# A minibinder at the C-terminal strand of an alcohol dehydrogenase

An arginine, one residue from the end of the chain, marked this site on a bacterial alcohol dehydrogenase. It sat on a strand beside short helices and the N-terminal tail. All structures and effects here came from prediction, and none was confirmed by experiment.

Target sequence: MSNVTETDAAVRGVFGRTVMVAGATGEAGHAVCAALADAGANVVAVGSKMDKLAGVRAEHRFVCDLADGGAVEELVRAVHHEVGSVDGLIHLVGGWRSGHADRDWVWLEERVMTTLRHTSAALRNDLGASEAGRLAIVSSTAVDKPTWGNANYATLKGAAETWVASIASAWAKPGNSAAVSFVVKALGDEEGFTPVEMLAERVVSLWDAPAFVLNGQRIRL

Starting binder, 63 residues: MTAEAFRHGDAVYVAFRDDDGYLYDIEKVPVRPGERVRAEVTETGLTLELEDRTATFPFQPLR

Predicted structure:
């Protein structure tokens, strides 16, 4: 989707779609929500604290502890009541801790896997029934080149990719929905890193191609 | 690097993959119903030959 100037007059595929951004209050969340809003999506931003959500460009804001499965079920019911069905889940909840210590495994597992499983499971029917359902996570080149120094992180991101691929297998037919993993070295402005604005544009572009091209893909940023 | 073209609806989509097999870009080319489209992959990218125009998409370097 690099030929933006040739399609500037065209309505983006995400226009009018309802997109939930889980983990919306970080730099990536702000950028993703802003780009979705600029493209005409109905943005549902989710974070753990309302004061941090106040600056996020989203028409709807919800506080939810995504590590609590019951809370996530209540969140989805509230979104259904207030907004309607959800067409996209952009899961940005994560973090970094080096090494292989048990305490850091527990911390990373909750953020990388538990919140993903809760949100994606609670929204599975919405995303699967949508005419253009999209699920995306952010993964890492660490999955491809693990070291002992990043073992917890690389393992958990690999598990998250497998979870996403499992969902993708269910969406191979009828072919309207796609689950993808964006693969970065790191998010940031340093050389070799992926700026959050690039992630944001690639999120928007998920609706500018048909699901069958995207579903199950690892997408390098 | 490789590229592959797919016809879907009113467009041809061009998917680009790096040497590790990762998708890194998708381009969309609007086409008319029934319009003939030929795709040719070269060392520098992919060319679509349409009935009355040509679209060329070079491979992009990785960052």
């Amino acid at each position: 989707m690099s030929n933006v100037t040739e399609t500037d007059a065209a309505v983006r595929g995400v226009f009018g779609r309802t997109v939930m951004v889980a983990g919306a209050t970080g730099e990536a969340g702000h950028a993703v929500c802003a780009a979705l809003a600029d493209a005409g999506a109905n943005v549902v931003a989710v974070g753990s604290k309302m004061d941090k959500l106040a600056g996020v460009r989203a028409e709807h804001r919800f506080v939810c502890d995504l590590a609590d499965g019951g809370a996530v079920e209540e969140l989805v019911r509230a979104v259904h009541h207030e907004v309607g069905s959800v067409d996209g889940l952009i899961h940005l909840v994560g973090g970094w801790r080096s090494g292989h210590a048990d305490r850091d495994w527990v911390w990373l597992e909750e953020r990388v896997m538990t919140t993903l499983r809760h949100t994606s499971a609670a929204l599975r029917n919405d995303l699967g029934a949508s005419e253009a359902g999209r699920l995306a996570i952010v993964s890492s080149t660490a999955v491809d080149k693990p070291t002992w120094g990043n073992a917890n992180y690389a393992t958990l991101k690999g598990a998250a990719e497998t979870w996403v691929a499992s969902i993708a297998s269910a969406w191979a037919k009828p072919g309207n929905s796609a689950a993808v993993s964006f693969v970065v070295k790191a998010l940031g402005d340093e050389e070799g890193f992926t700026p959050v604005e690039m992630l944001a544009e690639r999120v928007v572009s998920l609706w500018d191609a048909p699901a069958f091209v995207l579903n199950g893909q690892r997408i390098r940023l | 690097m490789t590229a592959e073209a797919f016809r879907h609806g009113d467009a041809v989509y061009v998917a680009f993959r790096d040497d590790d097999g990762y998708l890194y870009d998708i381009e969309k080319v609007p086409v008319r119903p029934g319009e003939r489209v030929r795709a040719e992959v070269t060392e520098t990218g992919l060319t679509l030959e349409l009935e009355d125009r040509t679209a060329t998409f070079p491979f992009q370097p990785l960052r």

That arginine, R220, formed salt bridges with binder D18 and D20, while the binder's strand 3 paired with the target's strand. Each round mutated the parent, the best design so far. Mutations always refer to the binder.

## The F212 patch and strand 3

Round 1, F6Y with F57Y, was predicted to be beneficial and became the parent. On strand 1, Y6 kept the contact with target F212 and also reached V213, while Y57 on strand 6 made no lasting contact. Wider coverage of this hydrophobic patch may have helped, but neither mutation was tested alone.

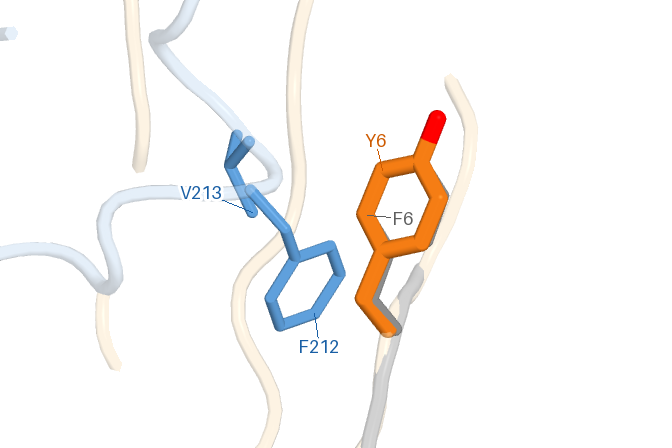
F6Y beside target F212 and V213, with the old side chain gray, the new one orange and target residues blue. The close-ups each come from a single predicted structure, whose polar contacts are dashed; a bond that most other predictions lack is treated as absent in the text.

In round 2, Y22H and K28N, both on strand 3, came out behind in the prediction. The shorter histidine kept tyrosine's hydrogen bond to target R218 but lost the bond to D144 and the packing against R220. Position 28 only grazed target D208 either way.

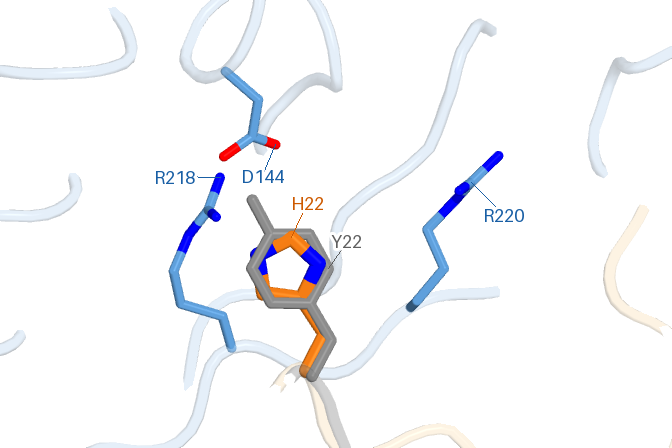
Y22H with target D144, R218 and R220.

Round 3 combined D20E, L23P, D25F and K28P, and the modelled interface deteriorated sharply. The binder could not be placed reliably. L23 had made backbone hydrogen bonds to target R218 and R220, and proline lacks an amide hydrogen, so disrupted strand pairing was one plausible cause.

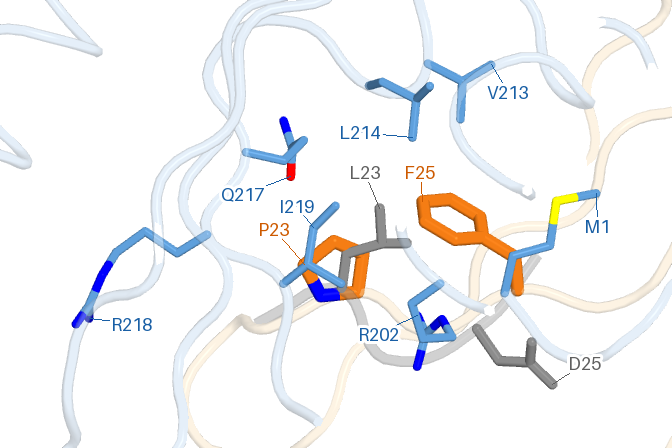
L23P and D25F laid onto the parent's pose, near target R202 and Q217 to I219.

The predicted effect of I26T with R63H in round 4 was negative. I26 had nestled against target A209, V213 and L214, whereas the smaller, polar threonine only skimmed A209 and V213, probably a poor match for this nonpolar surface. Terminal residue 63 lost target M198, and Y6 lost V213.

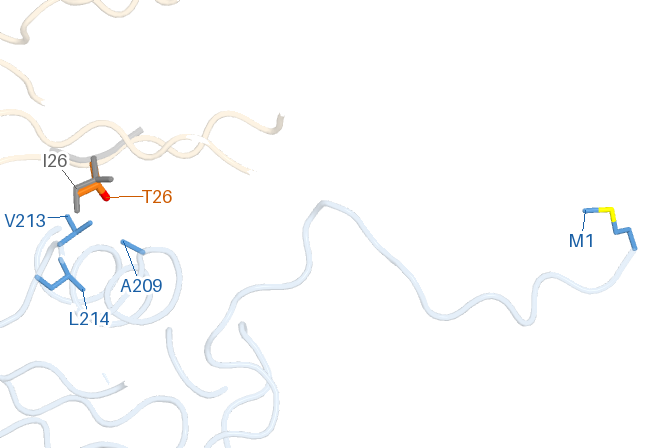
I26T with target A209, V213 and L214.

Y22K and L23V, in round 5, were predicted to impair binding severely. No dependable pose emerged. Lysine would bring a positive charge next to target R218 and R220, and valine would offer Q217 and I219 less surface than leucine. Either could have contributed.

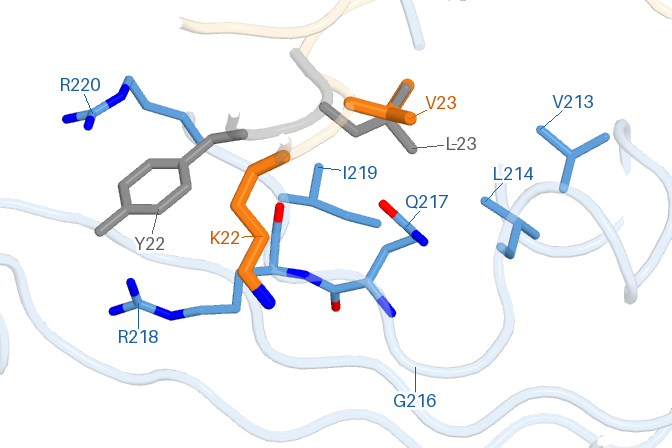
L23V and Y22K laid onto the parent's pose, along target Q217 to R220.

## Around R220 and P210

Round 6 paired D18E with Y24H and was predicted to be deleterious. In the parent, D18 on strand 2 had a salt bridge to target R220, and the Y24 backbone bonded to R202. Glutamate preserved the charge with a longer reach, but the uncertain pose left the cause unresolved.

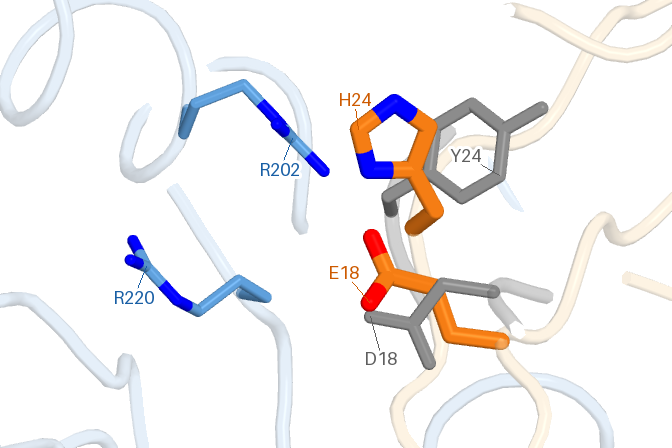
Y24H and D18E with target R202 and R220.

With Y6F, Y22Q, K28R and R63M in round 7, the modelled interface deteriorated. Q22 still lay against target R218 and R220 but lacked tyrosine's hydrogen bonds, L23 lost its backbone bond to R218, and residue 63 left M198. Y24 gained contact with R220, while positions 6 and 28 kept their partners.

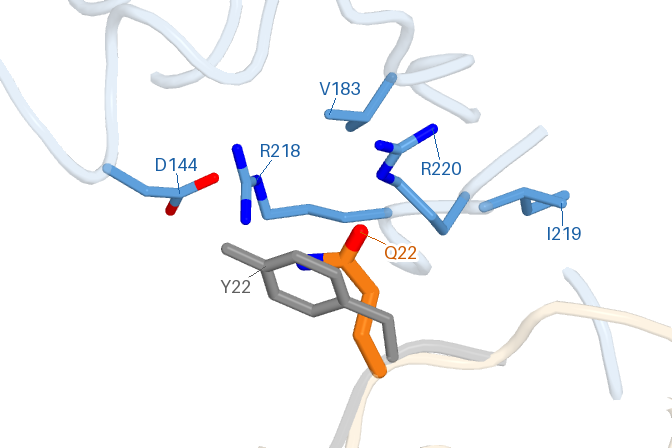
Y22Q with target D144, V183, R218 and R220.

Y13T alone came out behind in the round 8 prediction. The tyrosine on strand 2 had covered target A209 and P210, and with threonine the binder's placement became uncertain. Aromatic rings stack well on proline, which suggested that this loop needed a broad side chain.

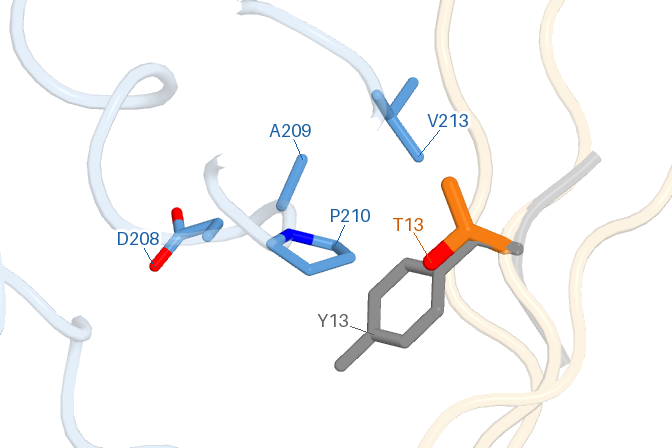
Y13T with target A209 and P210.

Round 9 made the single mutation Y22M, which was predicted to improve binding greatly and was carried forward. Methionine gave up the hydrogen bonds to target D144 and R218, stayed against R218 and R220, and added V183. A flexible, nonpolar chain probably fitted well between the valine and the arginines' aliphatic stems, unlike the polar replacements tried earlier.

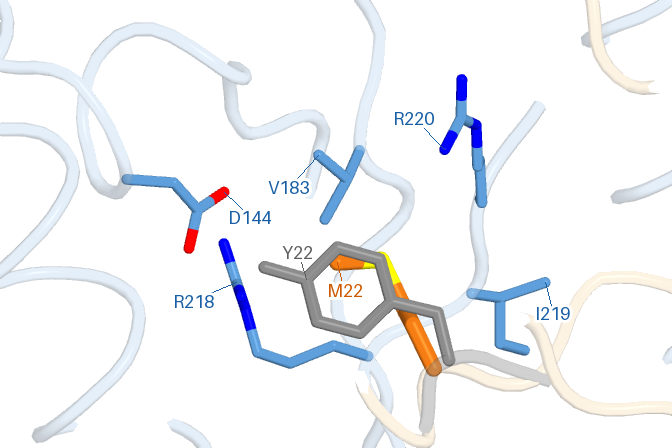
Y22M with target D144, V183, R218 and R220.

H8Y, in round 10, was predicted to be neutral and was not kept. Either ring on strand 1 rested on target P210 and F212, so the larger one found no new partner.

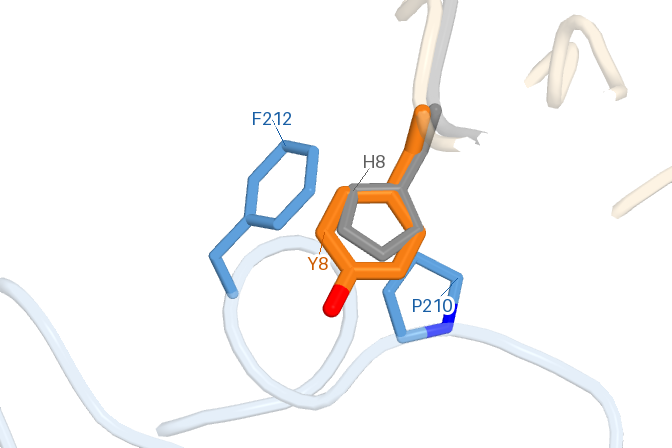
H8Y with target P210 and F212.

## Strand 3 and the target's N-terminal tail

Round 11, L23I with D25F, came out level in the prediction, and the parent stayed. I23 kept the backbone pairing and target Q217 but lost I219, while F25, like the aspartate, hardly met R202. I26 also lost V213 and L214, and L62 lost R220, at no evident cost.

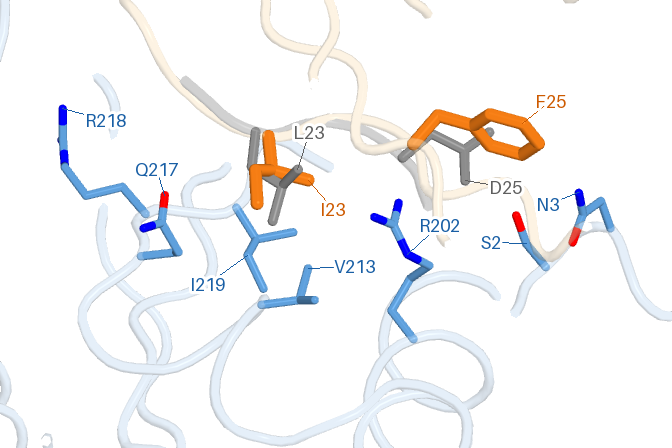
L23I and D25F with target R202, Q217 and I219.

The predicted effect of K28I in round 12 was negligible, so it was set aside. Isoleucine settled against target D208 and R63 reached L221, but I26 slipped off A209 and L214. The gains and losses may have cancelled.

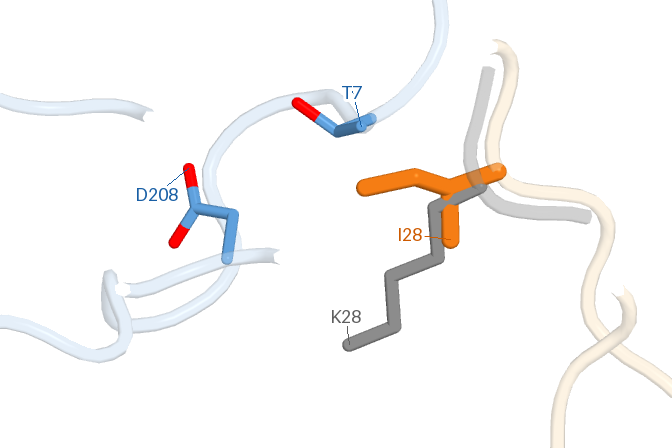
K28I with target T7 and D208.

Round 13 brought together H8Y, L23I, E27G and L62H. The modelled interface improved, and this design became the parent. Y8 and H62 kept their predecessors' partners, I23 lost target I219, and I26 lost A209. The main gain lay at the target's tail: G27 brushed S2, V4 and T5, binder V14 and F16 met V4, and D25 hydrogen-bonded to S2. Removing the glutamate side chain may have made room for the tail, though E27G was never isolated.

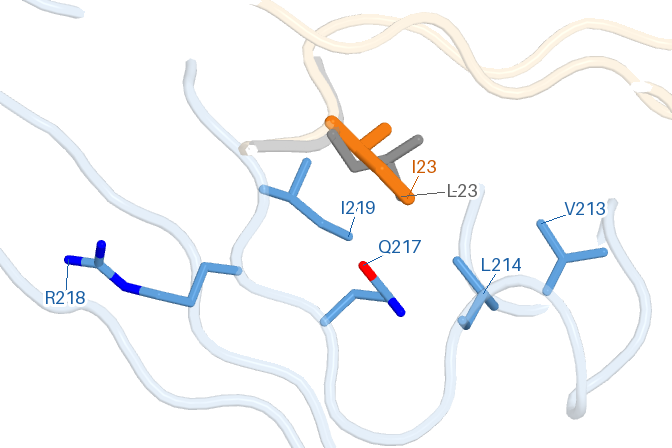
L23I with target Q217, R218 and I219.

Y24E was predicted to be deleterious in round 14. Tyrosine had only grazed target R202 and R220. With glutamate, the backbone bonded to R202, I23 regained I219 and I26 regained A209, so the contacts did not explain the decline.

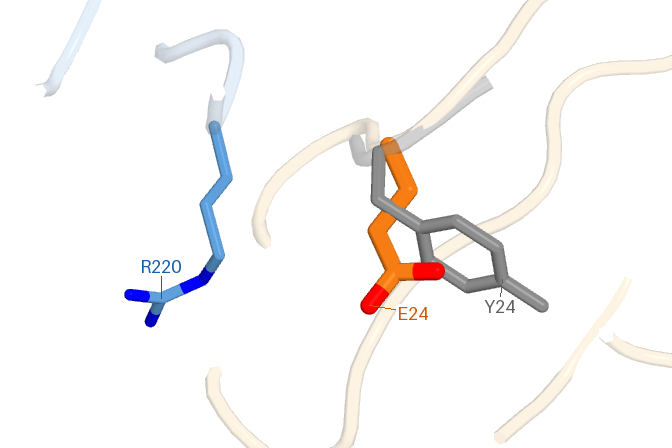
Y24E with target R220.

## The A209 loop and the strand pairing

Round 15, Y13W with M22Y, came out far behind in the prediction. W13 added target D208 to A209 and P210. Y22 recovered its hydrogen bonds to D144 and R218 and also touched V183, so reaching that valine could not alone explain methionine's advantage. Elsewhere, I26 lost L214 and P30 lost T7. The reversal agreed with round 9, although tryptophan may have shared the blame.

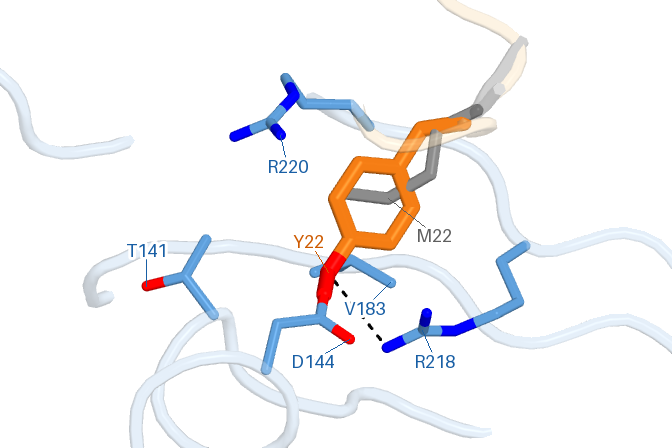
M22Y with target D144, V183, R218 and R220.

I23L and K28P, in round 16, had a strongly negative predicted effect. The model found no trustworthy arrangement. Leucine had served in earlier parents, which pointed to the proline: the K28 backbone now hydrogen-bonded to that of target E6, a pairing proline could disrupt.

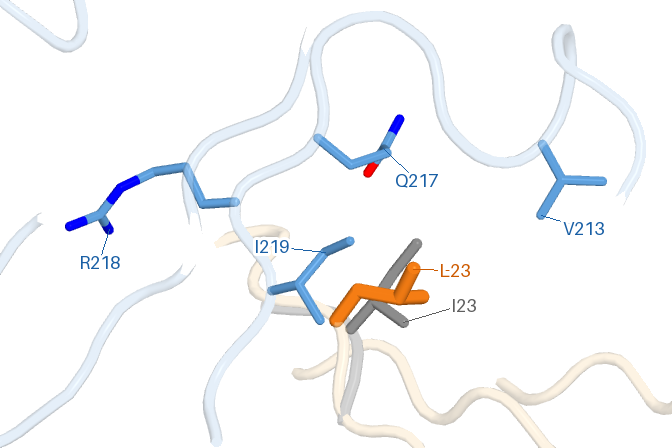
I23L with target Q217, R218 and I219.

## The binder's C-terminal loop

Y24V with Q60L was predicted to impair binding in round 17. Leucine could not keep Q60's hydrogen bond to target N3, and the contacts of V14, F16 and D25 with the tail vanished. V24 reproduced the gains seen with E24, at R202, I219 and A209. A loosened tail was a possible cause, but replacing Y24 had also been unfavorable alone.

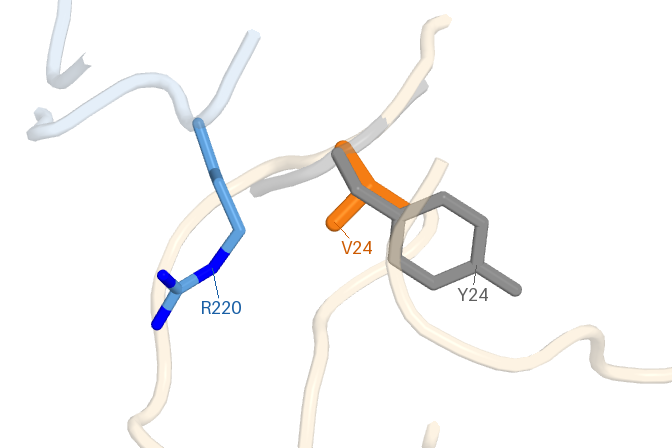
Y24V with target R220.

In round 18, H62V was predicted to be neutral and was not adopted. Valine leaned on target R220 as histidine and leucine had, suggesting a tolerant position. R63 gained L221, while P30 lost T7.

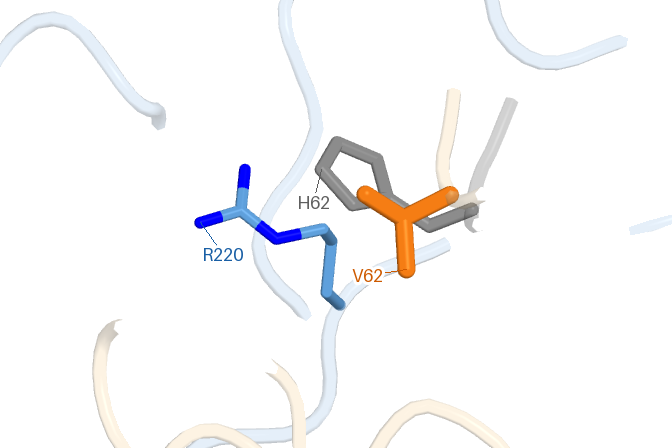
H62V with target R220.

## What the target wanted

The best design was that of round 13, carrying F6Y, H8Y, Y22M, L23I, E27G, F57Y and L62H. It came out far ahead of the start in the prediction, with a confidently modelled interface.

Final binder: MTAEAYRYGDAVYVAFRDDDGMIYDIGKVPVRPGERVRAEVTETGLTLELEDRTATYPFQPHR

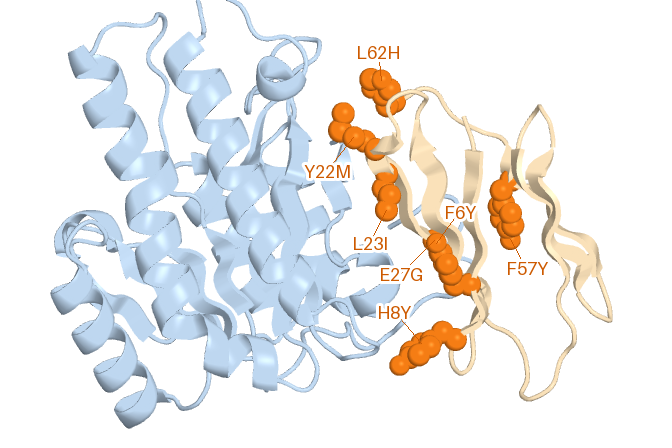
The final complex, target pale blue and binder pale orange, with side chains that differ from the start as orange spheres.

The predictions favored a binder strand paired with target R218 and R220 through leucine or isoleucine at 23. The clearest preference was for flexible, nonpolar methionine at 22, even at the cost of hydrogen bonds. Aspartates at 18 and 20 complemented R220 in every parent. Rings at 6, 8 and 13 covered target A209, P210 and F212, and hydrophobic I26 met V213 and L214.

The best design also held the target's tail, with glycine at 27, nonpolar V14 and F16 against V4, and polar bonds from D25, R53, Y57 and Q60, plus the K28 backbone. Position 62 accepted varied side chains.

The predictions disfavored shrinking Y13 and replacing Y24. On the evidence of combined mutations, they also argued against proline in the paired stretches of strand 3, polar or positive replacements at 22, and a small polar residue at 26.